Scientist: The target is an endosialidase from a Lachnospiraceae bacterium, with this sequence: MAEIIYTDENGKLAFGDYHLKEKTKVEDFPFGGDLLKVKTFEDITRFEKNGLVVYESVPGTTVTGFSETADSMEFTVSGKGSVSITLGLADDTLYEVKEDDKDTGAVKTGLGGKLSLSLDLSNNRKAVVSVKKA

The starting minibinder is: MKELIKEIKEEIEKKKKENTDLDRLFDLIMDLIDQVYDVAGSKDEEKRYIIYLMYASLAAIEQYANDPEMRKEVLEGLEILLKNIEEFIEENGL

The predicted pose of the binder on its target:
Amino acid sequence: MAEIIYTDENGKLAFGDYHLKEKTKVEDFPFGGDLLKVKTFEDITRFEKNGLVVYESVPGTTVTGFSETADSMEFTVSGKGSVSITLGLADDTLYEVKEDDKDTGAVKTGLGGKLSLSLDLSNNRKAVVSVKKA
Amino acid sequence: MKELIKEIKEEIEKKKKENTDLDRLFDLIMDLIDQVYDVAGSKDEEKRYIIYLMYASLAAIEQYANDPEMRKEVLEGLEILLKNIEEFIEENGL
Repeated sequence: MAEIIYTDENGKLAFGDYHLKEKTKVEDFPFGGDLLKVKTFEDITRFEKNGLVVYESVPGTTVTGFSETADSMEFTVSGKGSVSITLGLADDTLYEVKEDDKDTGAVKTGLGGKLSLSLDLSNNRKAVVSVKKA
Repeated sequence: MKELIKEIKEEIEKKKKENTDLDRLFDLIMDLIDQVYDVAGSKDEEKRYIIYLMYASLAAIEQYANDPEMRKEVLEGLEILLKNIEEFIEENGL
């Protein structure tokens, strides 16, 4: 049973499984009035809400404790080695980014609302990522 | 794939002339790579690795997509990536 999207023990969303060898997806998963889609395996994890990309990583990752508000997004991520992550946020907005509670700087999104970051998830690291409107 | 490739080429040329976000362009290229994976990637380990490099290249270019000083380089990088994808498609009879 490969469950690639579920509510974790704290009631927060979890998605992705970077251990999967083959691309696996769930479409139209109902959650709180939204329709969610997840596509995940060792090469990519991509999470969409109502057809809009919220999170994407290359290579694949597993995300737990995912939560978002109008002003913020926070999650824990694990994977293998160096990963590139893209978040879908508000357009033309300044965000403060933290990794493991350390401020890594402020990033202003463009007209598409995308924010990119890179992490090294080697050695079974689980990184906590937090972005908040500045 | 042929229709999507045409759409990507048209979008690249549009973005060279307009100073608007590149989100649709990245989404279209991602969709193309996904189609290539669905047709070829699960059948052969060497092809799967090459397709992974397509995903990785797109992600690497995307890291610069919000930098207005890098816009020309981003668009040129996407053109090169598209050409590489087209060559892979042709070489494998897809």

Colleague: Every structure and binding effect discussed here is a computed prediction, not an experimental finding.

Scientist: Binder D38, in helix 2, forms a salt bridge with target K23. Does D38Y favour binding or disfavour it?

Colleague: It is predicted to disfavour it strongly, so D38 stays. The variant has no reliable placement on the target. Tyrosine removes the charge that paired with the lysine and adds bulk, and either could be responsible.

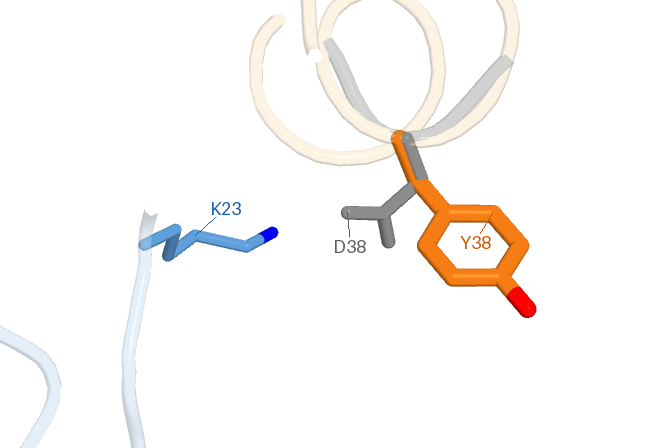
D38Y overlaid on the earlier pose beside target K23, with the old side chain gray, the new one orange and target residues blue. Only one of the repeated predictions is pictured each time, with dashes for its possible hydrogen bonds; the text counts only contacts that most of the models share.

Scientist: Binder N19 sits in a loop and only grazes target L111. Does N19Y reduce the binder's hold?

Colleague: No, the predicted hold becomes firmer, and this design becomes the baseline. Y19 rests against target L111, and binder Y52 gains contact with target V58. The larger ring probably covers a hydrophobic surface that asparagine could hardly reach.

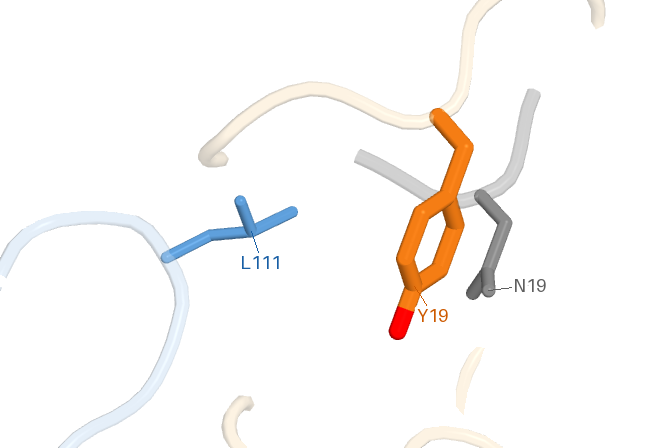
N19Y beside target L111.

Scientist: Binder Y52, in helix 3, lies against target D43, V58 and P59. True or false: with Y52I, the design binds less well than the baseline.

Colleague: True, predicted binding is far weaker, and no convincing bound arrangement emerges. Isoleucine is hydrophobic, but its short, branched shape may be unable to span this patch.

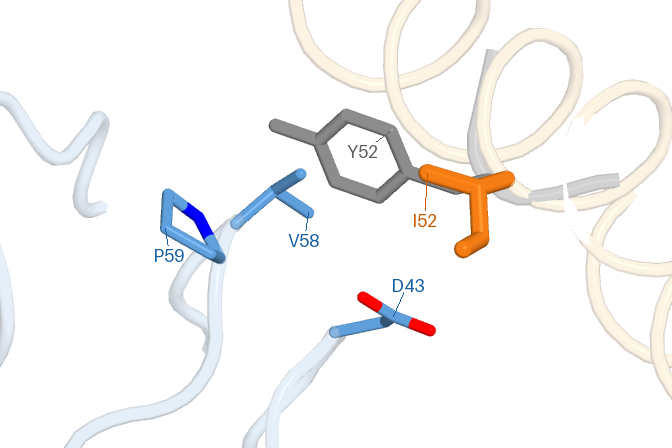
Y52I with target D43, V58 and P59.

Scientist: Does Y52R, replacing the same tyrosine, favour binding or disfavour it?

Colleague: It disfavours it in the prediction. Arginine forms salt bridges with target E42 and D43 but gives up V58 and P59. Meanwhile, binder R48 loses its bridges to those same acids and its packing against target F41. The arginines seem to compete for partners.

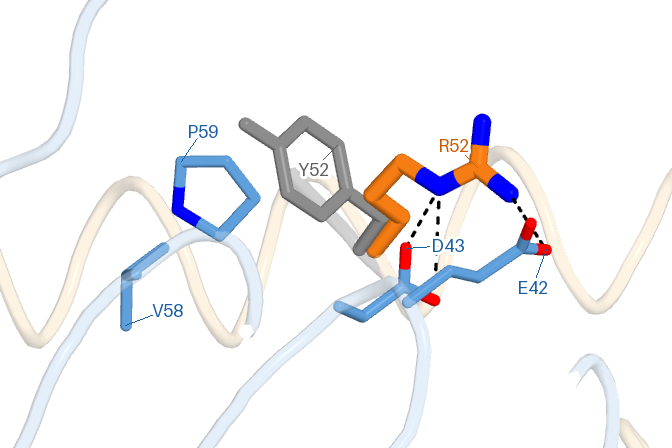
Y52R with target E42, D43, V58 and P59.

Scientist: Binder I50, also in helix 3, makes no lasting contact with the target. Does I50E loosen the hold?

Colleague: No, the modelled hold is about the same, and the baseline keeps isoleucine. Glutamate finds no regular partner on the target either, which probably explains the tolerance.

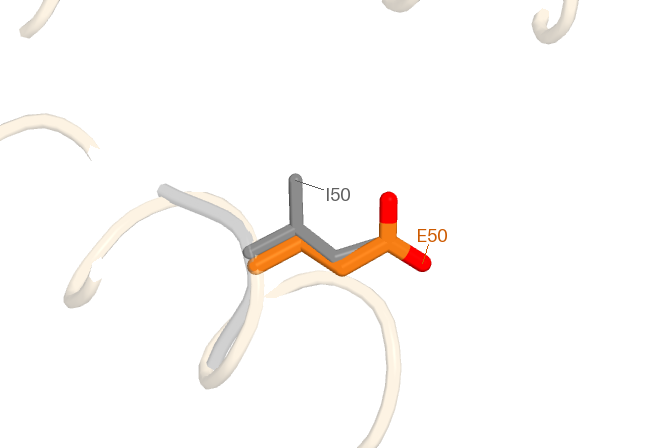
I50E, with no target residue near enough to draw.

Scientist: Binder D23, in helix 2, forms a salt bridge with target K114. True or false: D23Q weakens binding.

Colleague: False, it is expected to bind about as well, though the substitution is not carried forward. Glutamine lies against target K114 and hydrogen-bonds to it, apparently making up for the lost charge pair.

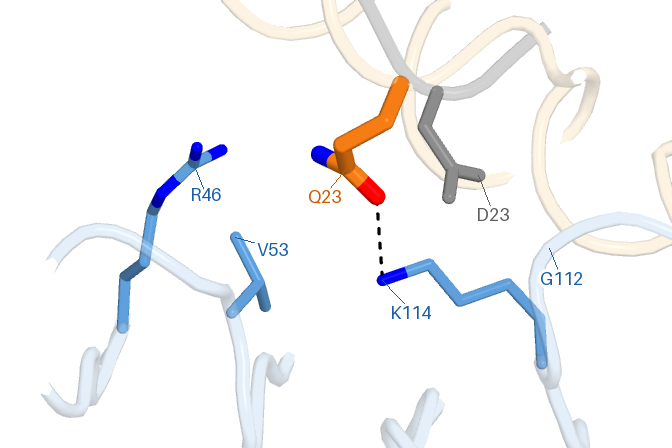
D23Q with target R46, V53, G112 and K114.

Scientist: Binder E62, in helix 3, sits close to another acid, target E56. Does E62Q favour binding or disfavour it?

Colleague: It favours predicted binding and joins N19Y in the baseline. Q62 settles against target T86. Glutamine is similar in size to glutamate but neutral, so it likely relieves the repulsion while still filling the space.

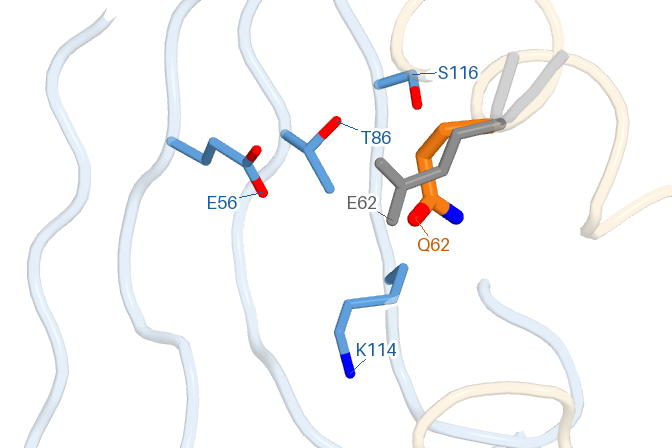
E62Q with target E56, T86, K114 and S116.

Scientist: Binder R48, in helix 3, hydrogen-bonds to the backbone of target K21, lies against F41 and E42, and forms salt bridges with E42 and D43. Does R48N reduce the hold?

Colleague: Yes, the predicted hold is greatly reduced, and the binder's placement becomes uncertain. Asparagine is uncharged and presumably too short to tie those partners together.

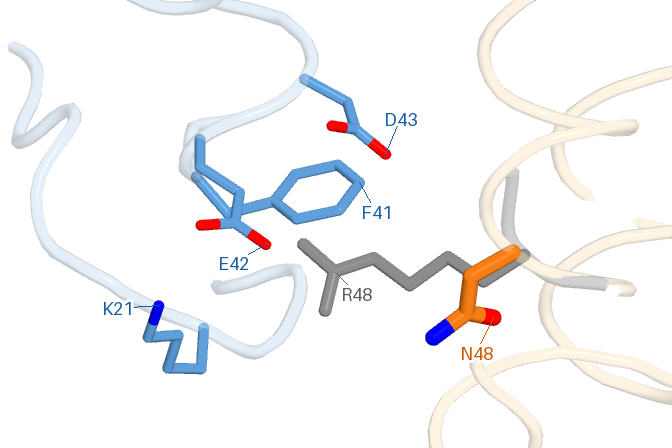
R48N overlaid on the earlier pose, with target K21, F41, E42 and D43.

Scientist: Binder D34, in helix 2, pairs with the charges of target K23 and K39 and has a backbone hydrogen bond with K23. True or false: D34E binds less well than the baseline.

Colleague: True, much less well by the prediction. Glutamate keeps target K39 but loses K23. Binder D23 also loses its bridge to target K114, and binder Y37 its bond to the target K23 backbone. The charge is unchanged, so the extra length probably upsets the fit.

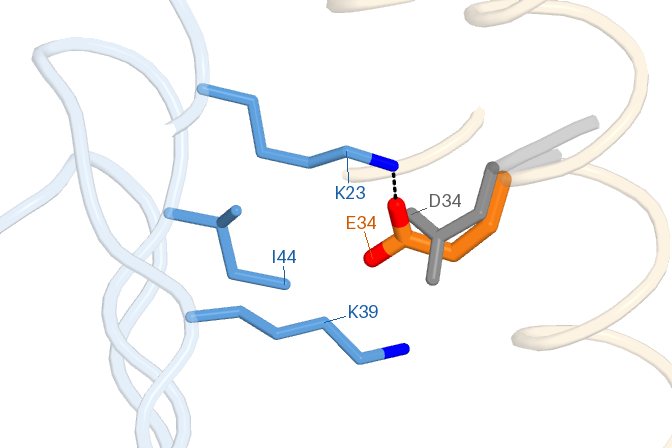
D34E with target K23, K39 and I44.

Scientist: Back at binder D23, the partner of target K114, does D23H favour binding or disfavour it?

Colleague: It heavily disfavours modelled binding, leaving no dependable picture of the complex. Losing the charge cannot be the whole reason, since glutamine is tolerated. The rigid histidine ring may fit poorly where a flexible amide can adjust.

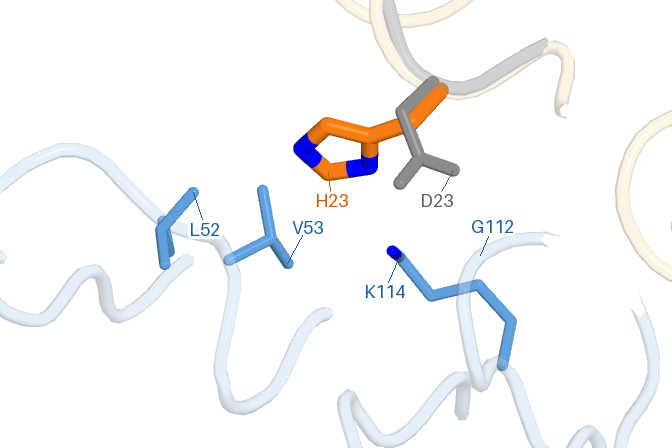
D23H overlaid on the earlier pose, with target L52, V53, G112 and K114.

Scientist: Binder M30, in helix 2, nestles against target I44 and R46. Does M30E weaken the hold?

Colleague: Yes, the computed hold falls sharply, and no bound position can be trusted. Glutamate could in principle pair with the arginine, but putting a charge against the hydrophobic isoleucine likely costs more than that would return.

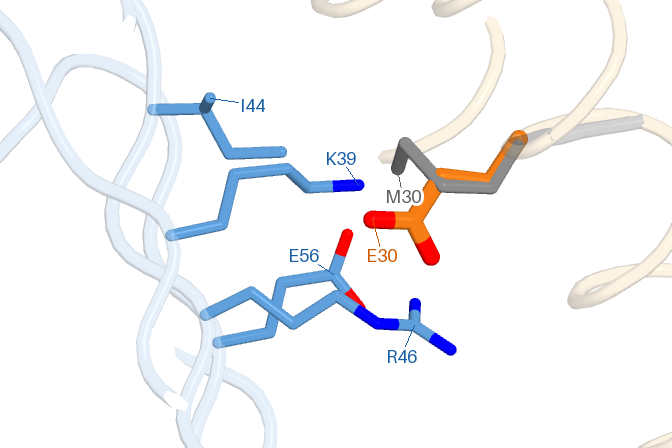
M30E overlaid on the earlier pose, with target K39, I44, R46 and E56.

Scientist: Binder S42, in a loop, just brushes target E22. True or false: S42F binds less well than the baseline.

Colleague: True, predicted binding is weaker. Phenylalanine still hardly reaches target E22, and binder D34 loses its backbone hydrogen bond with target K23. The contacts at the substituted position don't explain the decline.

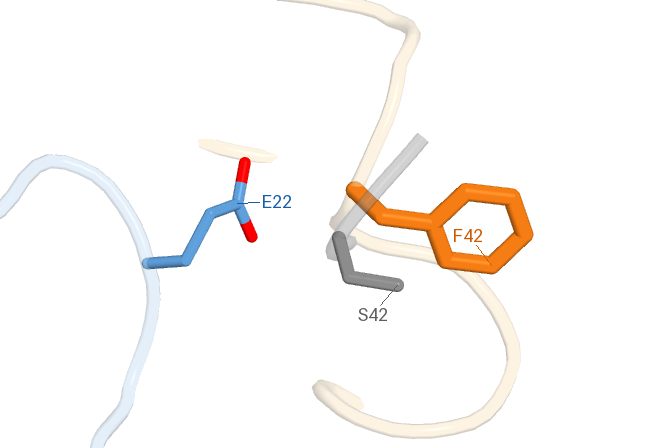
S42F beside target E22.

Scientist: Binder D21, in a loop, rests against target L111 and G112. Does D21E favour binding or disfavour it?

Colleague: It is predicted to disfavour it. E21 has no persistent target contact, and binder Y19 leaves target L111. Binder K6 and E10 instead meet target D28 and N50, respectively. That suggests the binder shifts, perhaps because the longer acid fits this loop poorly.

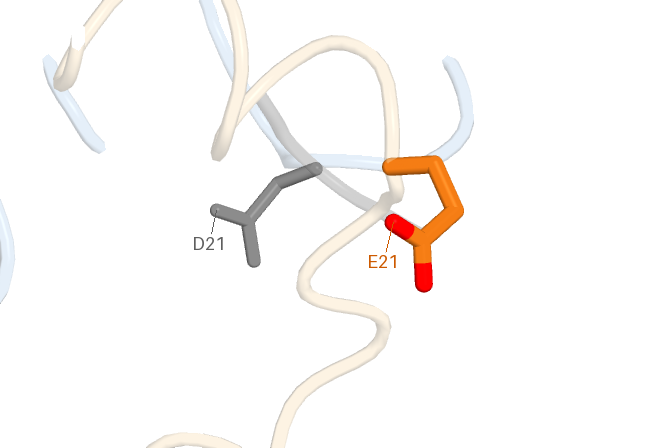
D21E, with the old binder overlaid on the new pose and no target residue near enough to draw.

Scientist: Binder Y37, in helix 2, hydrogen-bonds to target E22 and the K23 backbone, and leans on K23 and F41. Does Y37R reduce the hold?

Colleague: Yes, the modelled hold is far weaker. Arginine keeps target F41, forms salt bridges with E22, E42 and D43, and bonds to the K21 backbone. However, binder R48 loses its own bond to that backbone, and binder D34 loses some contact with target K23 and K39. The new interactions appear to disrupt the existing network.

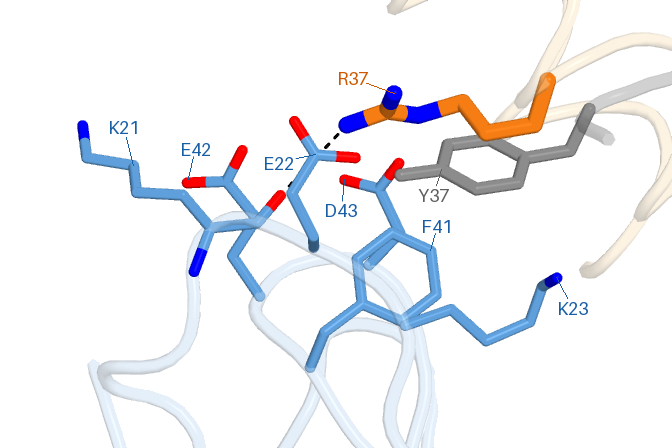
Y37R with target K21, E22, K23, F41, E42 and D43.

Scientist: Binder Y52 still covers target D43, V58 and P59. True or false: Y52H weakens binding.

Colleague: True, and the predicted loss is large. Histidine touches and hydrogen-bonds to target D43 but misses V58 and P59. Binder Y55 gains target D43, while binder R48, Q62 and Q63 lose contacts with target F41, T86 and S84, respectively. As with isoleucine and arginine, what seems to be missing is tyrosine's reach across the hydrophobic patch.

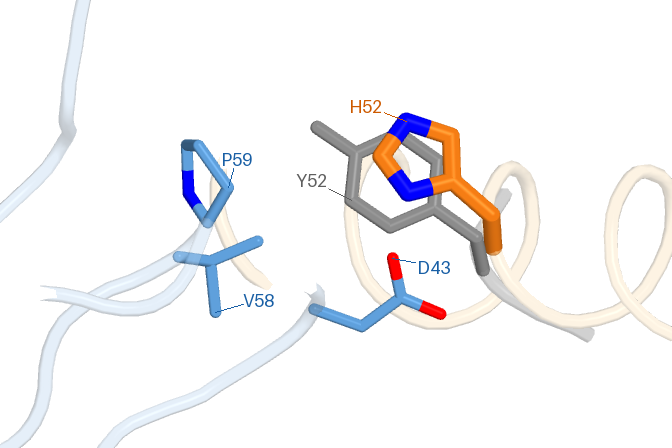
Y52H with target D43, V58 and P59.

Scientist: Binder N66, in a loop, hydrogen-bonds to the backbone of target K114. Does N66E favour binding or disfavour it?

Colleague: It strongly favours predicted binding and enters the baseline. E66 hydrogen-bonds to the backbone of target G110, L111, G112 and G113, and fits against G110, G112 and K114, although binder D21 loses touch with target G112. This glycine-rich loop probably cradles the carboxylate with its backbone NH groups.

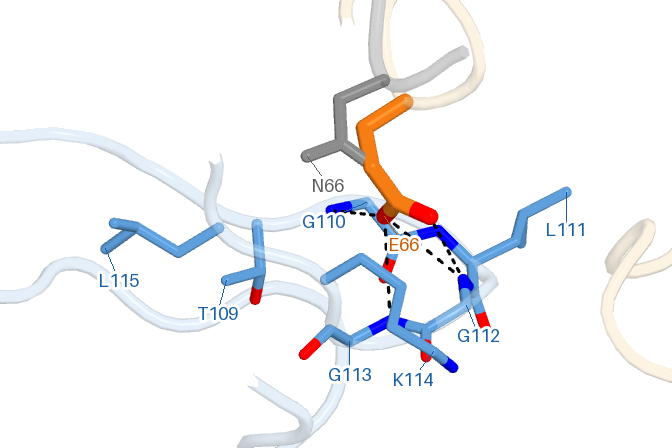
N66E with target residues T109 through L115.

Scientist: With binder E66 now bonded to that target loop, does E66P reduce the hold?

Colleague: Yes, the expected hold drops steeply, with no well-defined complex, so E66 stays. Proline's side chain cannot accept those hydrogen bonds, and its ring may also distort the binder's loop.

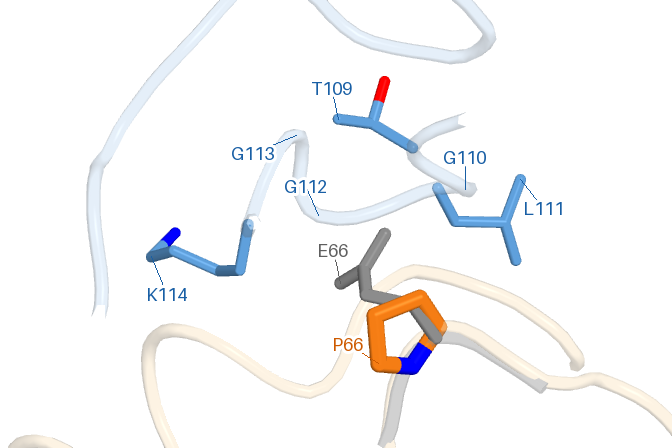
E66P overlaid on the earlier pose, with target residues T109 through K114.

Scientist: Binder Y37 still contacts target E22, K23 and F41. True or false: Y37E binds less well than the baseline.

Colleague: False, it is predicted to bind about as well, and tyrosine is retained. Glutamate loses the hydrogen bonds but still lies against target K23 and F41, and adds a salt bridge to K23. Binder Y55 also gains target F41. These gains plausibly offset the losses, and unlike arginine, glutamate is unlikely to compete with binder R48.

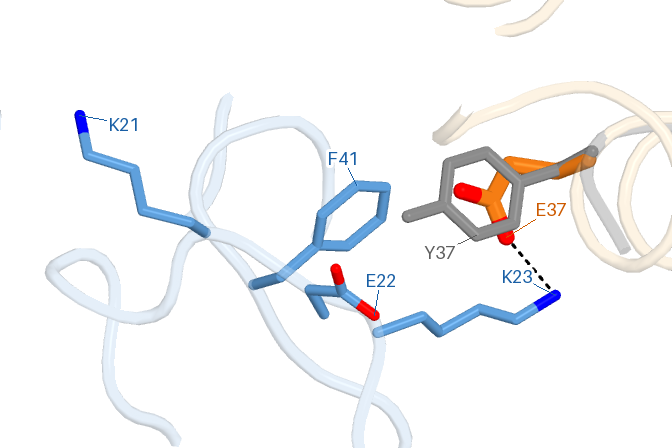
Y37E with target K21, E22, K23 and F41.

Scientist: Which design comes out best across the trials?

Colleague: The one carrying N19Y, E62Q and N66E. It is predicted to bind far better than the start, with a confidently modelled interface. Its sequence is: MKELIKEIKEEIEKKKKEYTDLDRLFDLIMDLIDQVYDVAGSKDEEKRYIIYLMYASLAAIQQYAEDPEMRKEVLEGLEILLKNIEEFIEENGL

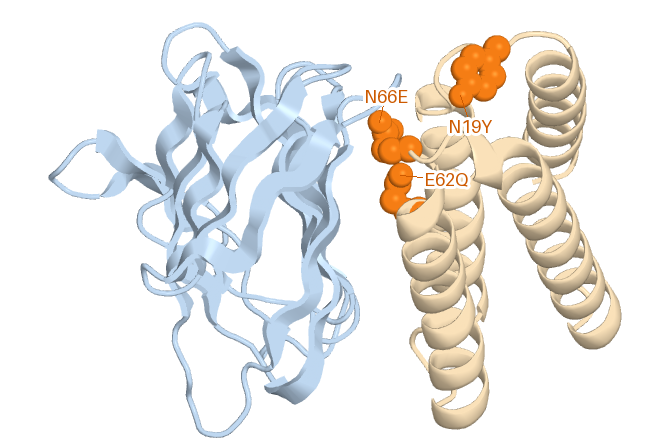
The whole final complex, with the target pale blue, the binder pale orange and side chains that differ from the start as orange spheres.

Scientist: What does this target want from a binder?

Colleague: The predictions favour glutamate at binder position 66 to engage the backbone of the target's glycine-rich loop, tyrosine at 19 to cover target L111, and neutral glutamine at 62 near target E56. They also favour keeping binder M30 against target I44, binder Y52 across target V58 and P59, and binder R48 among the acids around target E42.

Aspartate suits binder positions 34 and 38, facing the target's lysines, and position 21, beside target L111. There is some freedom elsewhere on the binder: position 23 accepts aspartate or glutamine, and 37 accepts tyrosine or glutamate.

The predictions argue against lengthening the binder's aspartates at 21 or 34, putting an acid at 30, shortening R48, or adding a rival arginine at 37 or 52. They also disfavour isoleucine or histidine at 52, histidine at 23, tyrosine at 38, phenylalanine at 42 and proline at 66. On this surface, a complementary charge appears useful only when the side chain fits and leaves its neighbours' main contacts in place.